Side-chain swaps in a minibinder for an SMI1/KNR4 family protein

The target is an SMI1/KNR4 family protein: MPTSEDNLIDVIRASGLKVHAVHGNDPGPSVEAAWRAMAGFSVEPSATVPLKGDLGGVHDLWLHHARRAGVVGDDGLFLITAVVTGSWEVGWVWVRLTDTADVSRLVDDQGRIEFIARSASGDHICGVTAEEYDYWVVSLAL

The starting binder has 66 residues in four helices and their loops: MNEEERREFARRLIEEFADYSDEELEEALKEAYEAGYFPAFIKEFLIPGKKPDKKAFFEWLKENEQ

Modelled complex:
Amino acid sequence: MPTSEDNLIDVIRASGLKVHAVHGNDPGPSVEAAWRAMAGFSVEPSATVPLKGDLGGVHDLWLHHARRAGVVGDDGLFLITAVVTGSWEVGWVWVRLTDTADVSRLVDDQGRIEFIARSASGDHICGVTAEEYDYWVVSLAL
Amino acid sequence: MNEEERREFARRLIEEFADYSDEELEEALKEAYEAGYFPAFIKEFLIPGKKPDKKAFFEWLKENEQ
């Protein structure tokens, strides 16, 4: 029987990110805390992409904001979560950015892009979430 | 949906679904989510693999209004 951890890793690998470790030993903000921050009523997007438009630029747009915020370090390392059953209990996954990575592949069961990247330090998150008409690229200090 | 629209949606949601059970609210919001007609905070209730908890969700919505 595949575990929630196996399912999350499979989705992350399919996006082209290199998985280093699933993390249990991380003292920073939890996956739950990050999703709650992203869902706040006062949250404003750093950038938007129409849901029904060309999604080919989502990865580069997200990466621009993620690097500016220090979420993706110079070495390409960061923490990530996505929407699969049980991912909140699995926690963050340590990954490395690759030349072939495409975070627009990190989709939920409805085919919508949904993920949060977190800095190793835990100071910042940068994710992509579907809103009514647009995907929002959201960058927040934690 | 902007901040004021989200606050209004949250207030209406609390009022209209006050008498729903956890499972009834889950079914109602899941239909809206699948149709693409939702504010992002509905995801705080519809967590895959987690038992729905209307009381906790409504408390979170009310705290967000503060």
């Amino acid at each position: 029987m595949p575990t929630s951890e196996d399912n999350l890793i499979d989705v992350i690998r399919a996006s082209g990110l290199k998985v280093h470790a699933v993390h249990g030993n991380d003292p920073g903000p939890s996956v739950e805390a990050a999703w709650r921050a992203m869902a706040g009523f006062s949250v404003e997007p750093s950038a938007t992409v129409p849901l029904k438009g060309d999604l080919g630029g989502v990865h580069d747009l997200w990466l621009h904001h993620a690097r500016r915020a220090g979420v993706v370090g110079d070495d390409g390392l960061f923490l990530i979560t996505a929407v699969v059953t049980g991912s909140w209990e699995v926690g963050w996954v340590w990954v490395r950015l690759t030349d072939t990575a495409d975070v627009s592949r990190l989709v939920d069961d409805q085919g919508r892009i949904e993920f949060i990247a977190r800095s190793a330090s835990g100071d910042h998150i940068c994710g992509v979430t579907a809103e009514e008409y647009d995907y929002w690229v959201v960058s927040l200090a934690l | 949906m902007n901040e004021e629209e989200r606050r209004e949606f949250a207030r209406r949601l609390i009022e209209e679904f006050a008498d729903y059970s956890d499972e009834e609210l889950e079914e109602a919001l899941k239909e809206a989510y699948e149709a693409g007609y939702f504010p992002a905070f509905i995801k705080e209730f519809l967590i895959p693999g987690k038992k729905p908890d209307k009381k906790a969700f409504f408390e979170w919505l009310k705290e967000n209004e503060q």

The site includes the target's Phe41 loop, a patch formed by Trp35, Arg36, Ala39 and Trp88, and a polar region around Asp108, Arg112, Glu114 and Glu131. All structures and outcomes here are computed predictions, and no binding has been measured. Each design modifies the best so far, called the incumbent.

The binder is first altered by E44D, and its predicted grip loosens. In helix 3, binder Glu44 forms a salt bridge with target Arg36, hydrogen-bonds to its backbone and rests against Ala39. Aspartate keeps the charge but is a carbon shorter and may not reach, although this design has no reliable pose to check.

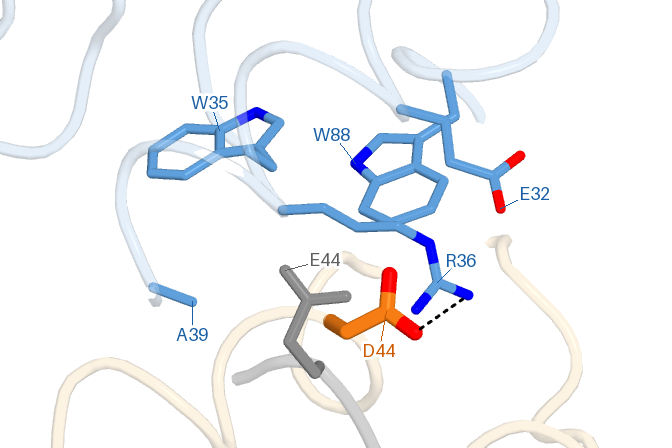
E44D near target Trp35, Arg36, Ala39 and Trp88, with the old side chain gray, the new one orange and target residues blue. In every panel, a dashed line is a polar contact in that particular model; the discussion ignores those that don't recur across predictions.

Binding is next evaluated for Y33D with P39F, which are predicted to hurt it badly. Binder Tyr33, in helix 2, hydrogen-bonds to target Asp108 and lies against Gln110, while the binder's loop residue Pro39 grazes target Glu131. Repulsion between the new aspartate and Asp108 is plausible, but the pose is uncertain and either swap could be responsible.

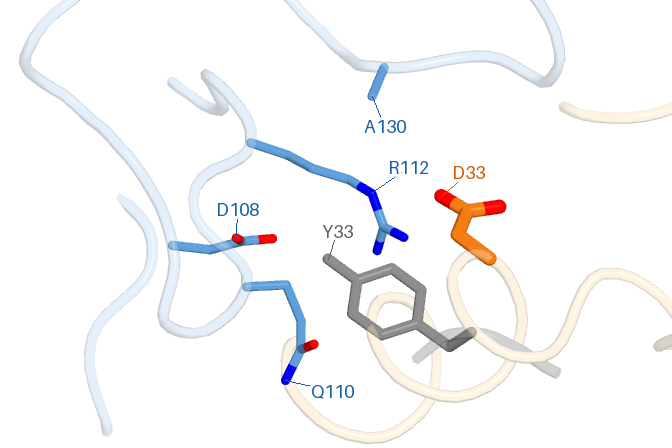
Y33D, laid onto the earlier pose, near target Asp108, Gln110 and Arg112.

In terms of predicted binding, E3K with Y33R is a step backward. Binder Glu3, in helix 1, sits against target Phe41 and Ser42. Arginine at binder position 33 might seem a good partner for target Asp108, but no dependable pose emerges, so the contacts cannot explain the loss.

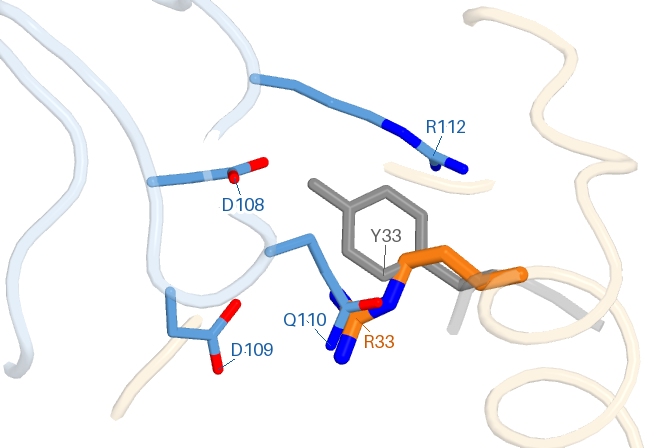
Y33R near target Asp108, Asp109, Gln110 and Arg112.

In the computational screen, I47M is predicted to leave binding about unchanged. The binder's loop residue Ile47 touches target Trp88, and methionine reaches Trp35 as well. Meanwhile binder Glu44 loses its contact with target Ala39 and its hydrogen bond to the Arg36 backbone, which may cancel the gain. The starting design remains the incumbent.

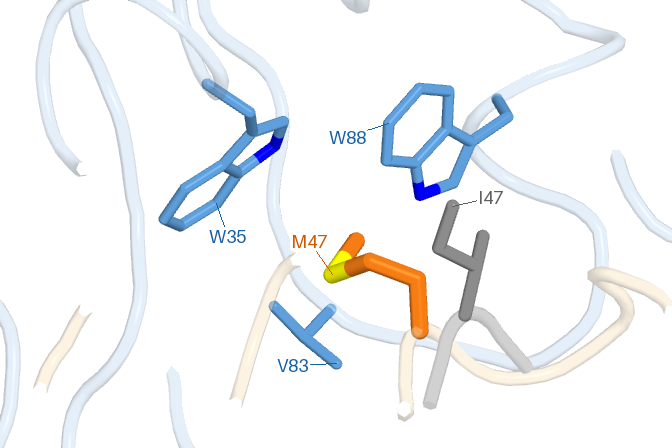
I47M near target Trp35, Val83 and Trp88.

According to the prediction, Y33F with E44F makes the binder no better or worse at holding the target. Lacking a hydroxyl, binder Phe33 gives up the hydrogen bond to target Asp108 but stays against Gln110. Binder Phe44 still lies along target Arg36, trading the salt bridge for contact with Trp88. New nonpolar contact may offset the lost polar bonds. Neither swap is kept.

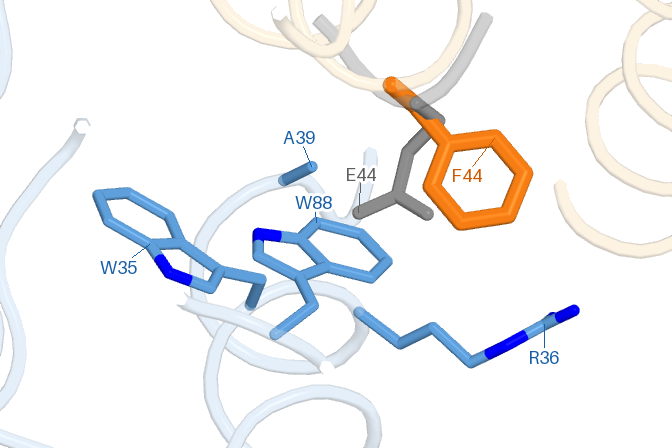
E44F near target Trp35, Arg36, Ala39 and Trp88.

With E44L and N64Q included, the binder is expected to outbind the incumbent by a wide margin. Binder Leu44 forfeits the salt bridge but nestles among target Trp35, Arg36, Ala39 and Trp88, a largely nonpolar patch that probably suits leucine better than a carboxylate. In helix 4, binder Gln64 touches target Phe41 as asparagine did. Elsewhere, binder Lys50 gains a salt bridge to target Glu89. The effects of the two swaps cannot be separated, and both carry forward.

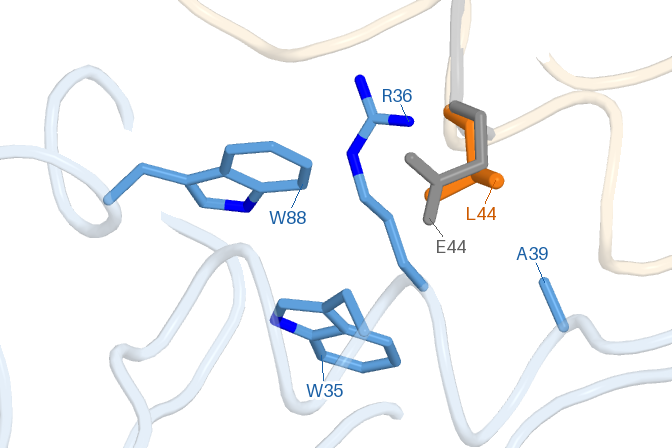
E44L near target Trp35, Arg36, Ala39 and Trp88.

The binder is then altered by W60F and E65L, and its modelled grip tightens. Both lie in helix 4. Binder Trp60 covers target Ala39, Gly40 and Phe41, whereas the smaller phenylalanine sits on Arg36 and Ala39. Binder Leu65 reaches target Phe41, where glutamate had no lasting partner. The helix seems to seat better, since binder Glu63 gains a salt bridge to target Arg36 and binder Gln64 a hydrogen bond to the target's Phe41 backbone. This design becomes the incumbent.

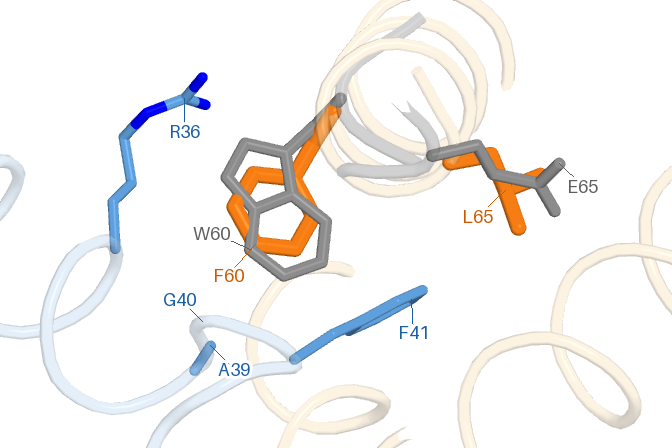
W60F and E65L near target Arg36, Ala39, Gly40 and Phe41.

Binding is evaluated for E63D with L65Y, which hurt it severely in the prediction. The binder's shorter Asp63 loses the salt bridge to target Arg36, and its bulkier Tyr65 only brushes target Phe41. Keeping a charge or adding a ring apparently cannot replace fit, though the share of each swap is unknown.

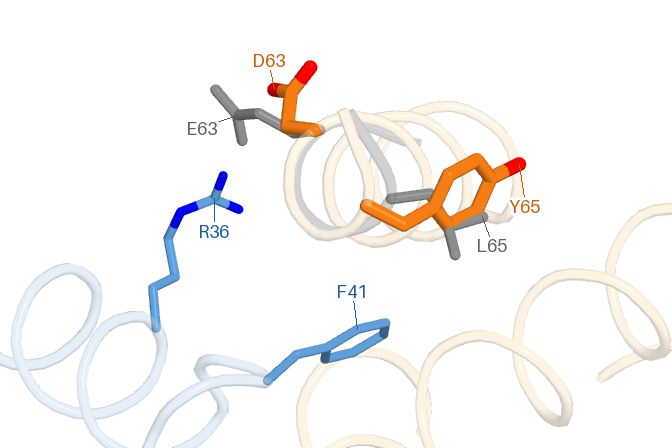
L65Y and E63D near target Arg36 and Phe41.

For computed binding, Y33E with P48S is a long step back from the incumbent. Binder Glu33 keeps the backbone hydrogen bond to target Arg112 but brings negative charge close to Asp108 and Asp109. In the loop after helix 3, binder Pro48 rests on target Val83 and shares a backbone hydrogen bond with Gly86; serine loses both and meets Trp88 instead. Repulsion and a displaced loop may each contribute.

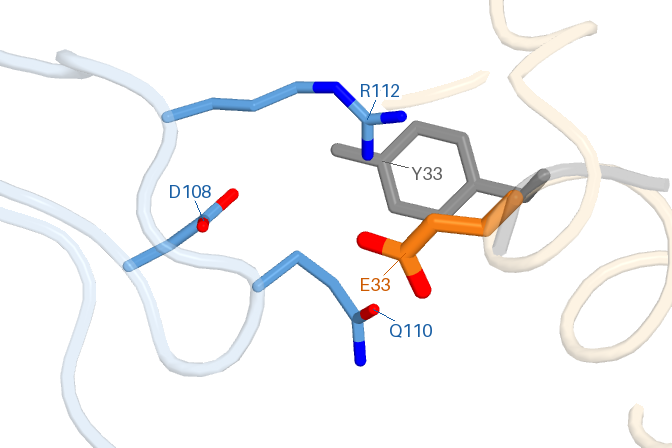
Y33E near target Asp108, Gln110 and Arg112.

In the screen, P48G alone is predicted to weaken binding greatly. Glycine loses proline's contacts with target Val83 and Gly86 and scarcely reaches Trp88, from which binder Lys50 also withdraws. This design isolates position 48, and suggests that the rigid proline ring both supplies packing and holds the backbone ready to bond.

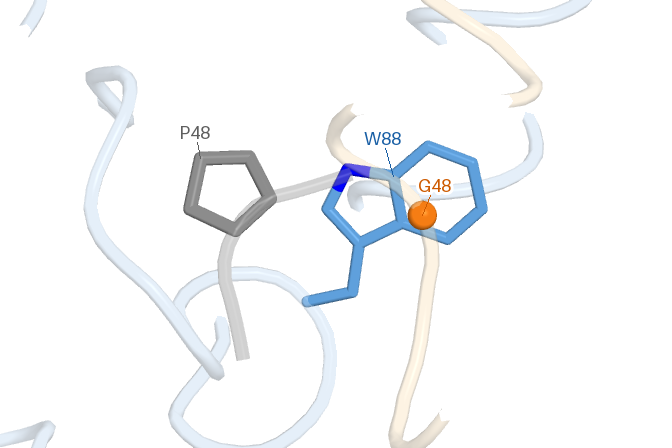
P48G near target Trp88, with the old binder laid onto the new pose.

By the prediction, G36F makes the binder much worse at holding the target. Binder Gly36, in the loop after helix 2, only skims target Arg112 and Glu132, while phenylalanine presses against both and against Leu51. These added contacts do not explain the loss. Perhaps the loop needs a backbone shape that glycine adopts more easily.

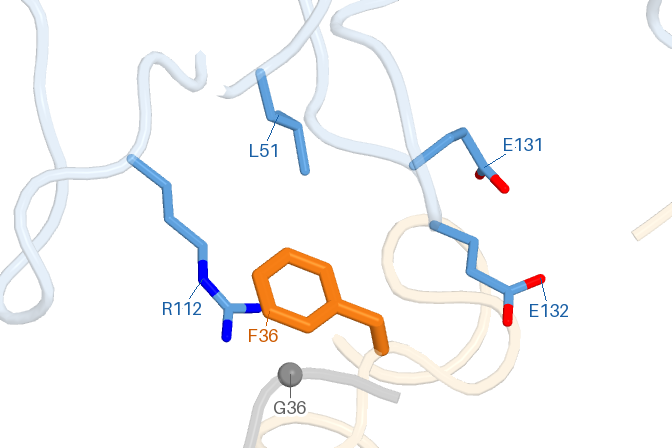
G36F near target Leu51, Arg112 and Glu132, with the old binder laid onto the new pose.

With F38S included, the binder is expected to outbind the incumbent. In the same loop, binder Phe38 makes only glancing contact with target Glu131 and Glu132. With serine there, the backbone hydrogen-bonds to that of Glu132, and binder Tyr33 settles against target Arg112. A small polar residue probably lets the loop approach this acidic stretch more closely. The swap is kept.

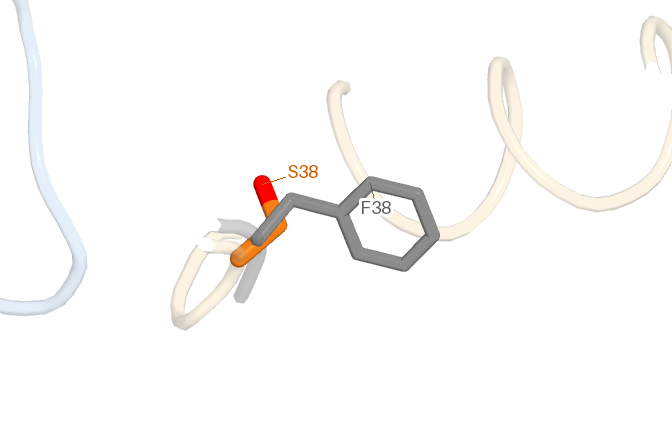
F38S, with no target residue close enough to be drawn.

The binder is altered by R6F and P48H, and its predicted grip loosens sharply. In helix 1, binder Arg6 hydrogen-bonds to the backbone of target Gly40, Phe41 and Val43 and leans on Phe41 and Trp136. A phenyl ring cannot donate those bonds and retains only the Phe41 packing. Binder His48 abandons proline's partners for target Trp35 and Trp88, and the whole pose shifts. Either swap could account for the decline.

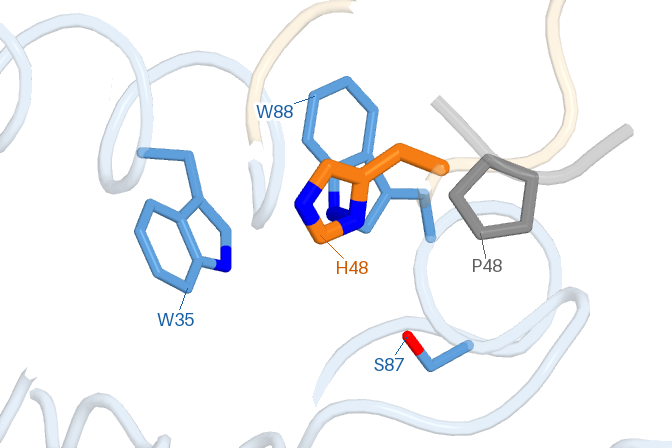
P48H near target Trp35, Ser87 and Trp88, with the old binder laid onto the new pose.

Binding is evaluated for E3K with K50R, which are predicted neither to help nor to hurt. Binder Lys3 exchanges packing on target Phe41 and Ser42 for a hydrogen bond to Ser42. At binder loop position 50, arginine keeps lysine's contacts with target Trp88 and Glu89 and adds a salt bridge to Glu32. Surface salt bridges often yield little because water competes for the charges, which may apply here. The incumbent stands.

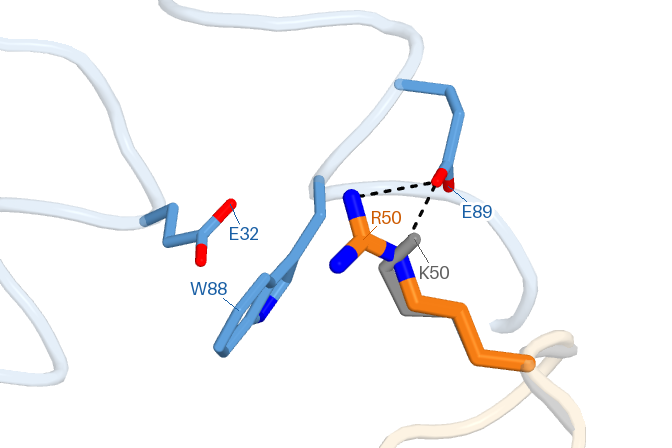
K50R near target Glu32, Trp88 and Glu89.

In terms of modelled binding, Y33Q with L44V is a step backward. Binder Gln33 hydrogen-bonds to target Arg112 but lets go of Asp108 and Gln110. Binder Val44 touches only target Arg36, apparently too short to reach Trp35, Ala39 and Trp88 as leucine does. Both positions lose contact, so neither can be singled out.

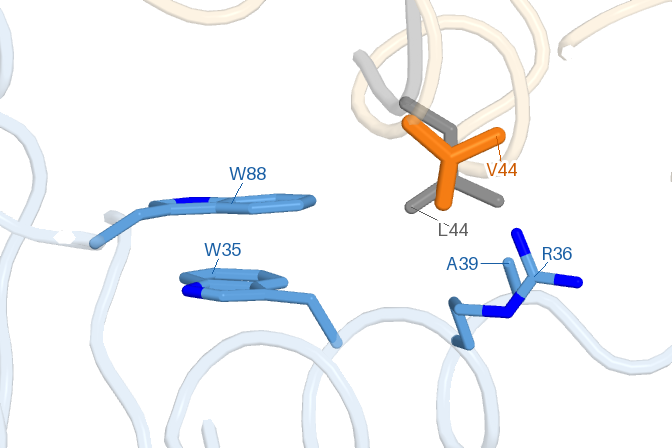
L44V near target Trp35, Arg36, Ala39 and Trp88.

In the screen, G49Y with E63Q is predicted to weaken binding greatly. The binder's loop residue Gly49 hardly meets target Thr85, whereas tyrosine lies against Glu32, Trp88 and Glu89 and hydrogen-bonds to Glu32. It may crowd its neighbors, since binder Pro48 leaves target Val83 and binder Lys50 leaves target Trp88. The binder's neutral Gln63 also loses the salt bridge to target Arg36.

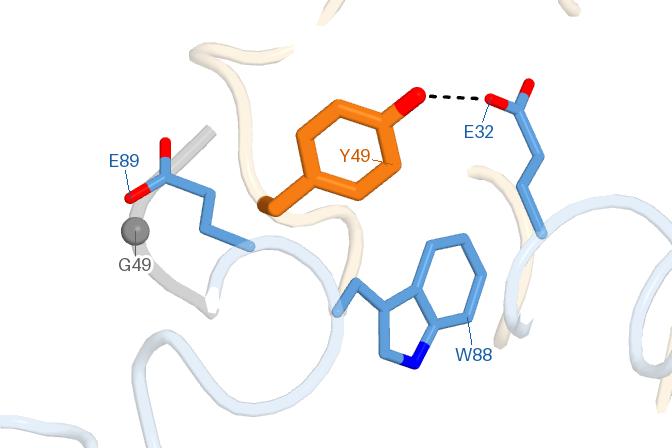
G49Y near target Glu32, Trp88 and Glu89, with the old binder laid onto the new pose.

The best design of the series carries F38S, E44L, W60F, N64Q and E65L. Its interface is modelled with confidence, and it is predicted to bind far better than the start: MNEEERREFARRLIEEFADYSDEELEEALKEAYEAGYSPAFIKLFLIPGKKPDKKAFFEFLKEQLQ

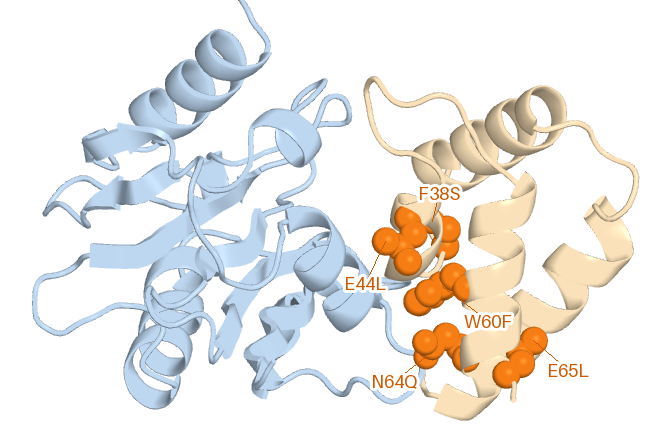
The final complex, with the target pale blue, the binder pale orange and side chains that differ from the start as orange spheres.

Against this target, the predictions favor nonpolar side chains sized to their sites: binder Leu44 among target Trp35, Ala39 and Trp88, binder Phe60 on target Arg36 and Ala39, and binder Leu61 and Leu65 on target Phe41. They also favor polar groups with enough reach: binder Arg6 to the backbone of the target's Phe41 loop, binder Tyr33 to target Asp108, and binder Glu63 to target Arg36. These preferences rest on paired swaps or, for Leu61, on modelled contacts alone, as does the salt bridge from binder Lys43 to target Glu114.

Single swaps give clearer evidence for the binder's loops, where the predictions favor glycine at 36, a small residue such as serine at 38, and proline at 48. Designs with an acid at 33, a shortened side chain at 44 or 63, or a ring in place of a loop glycine are predicted to fare worse, even when that ring touches more of the target.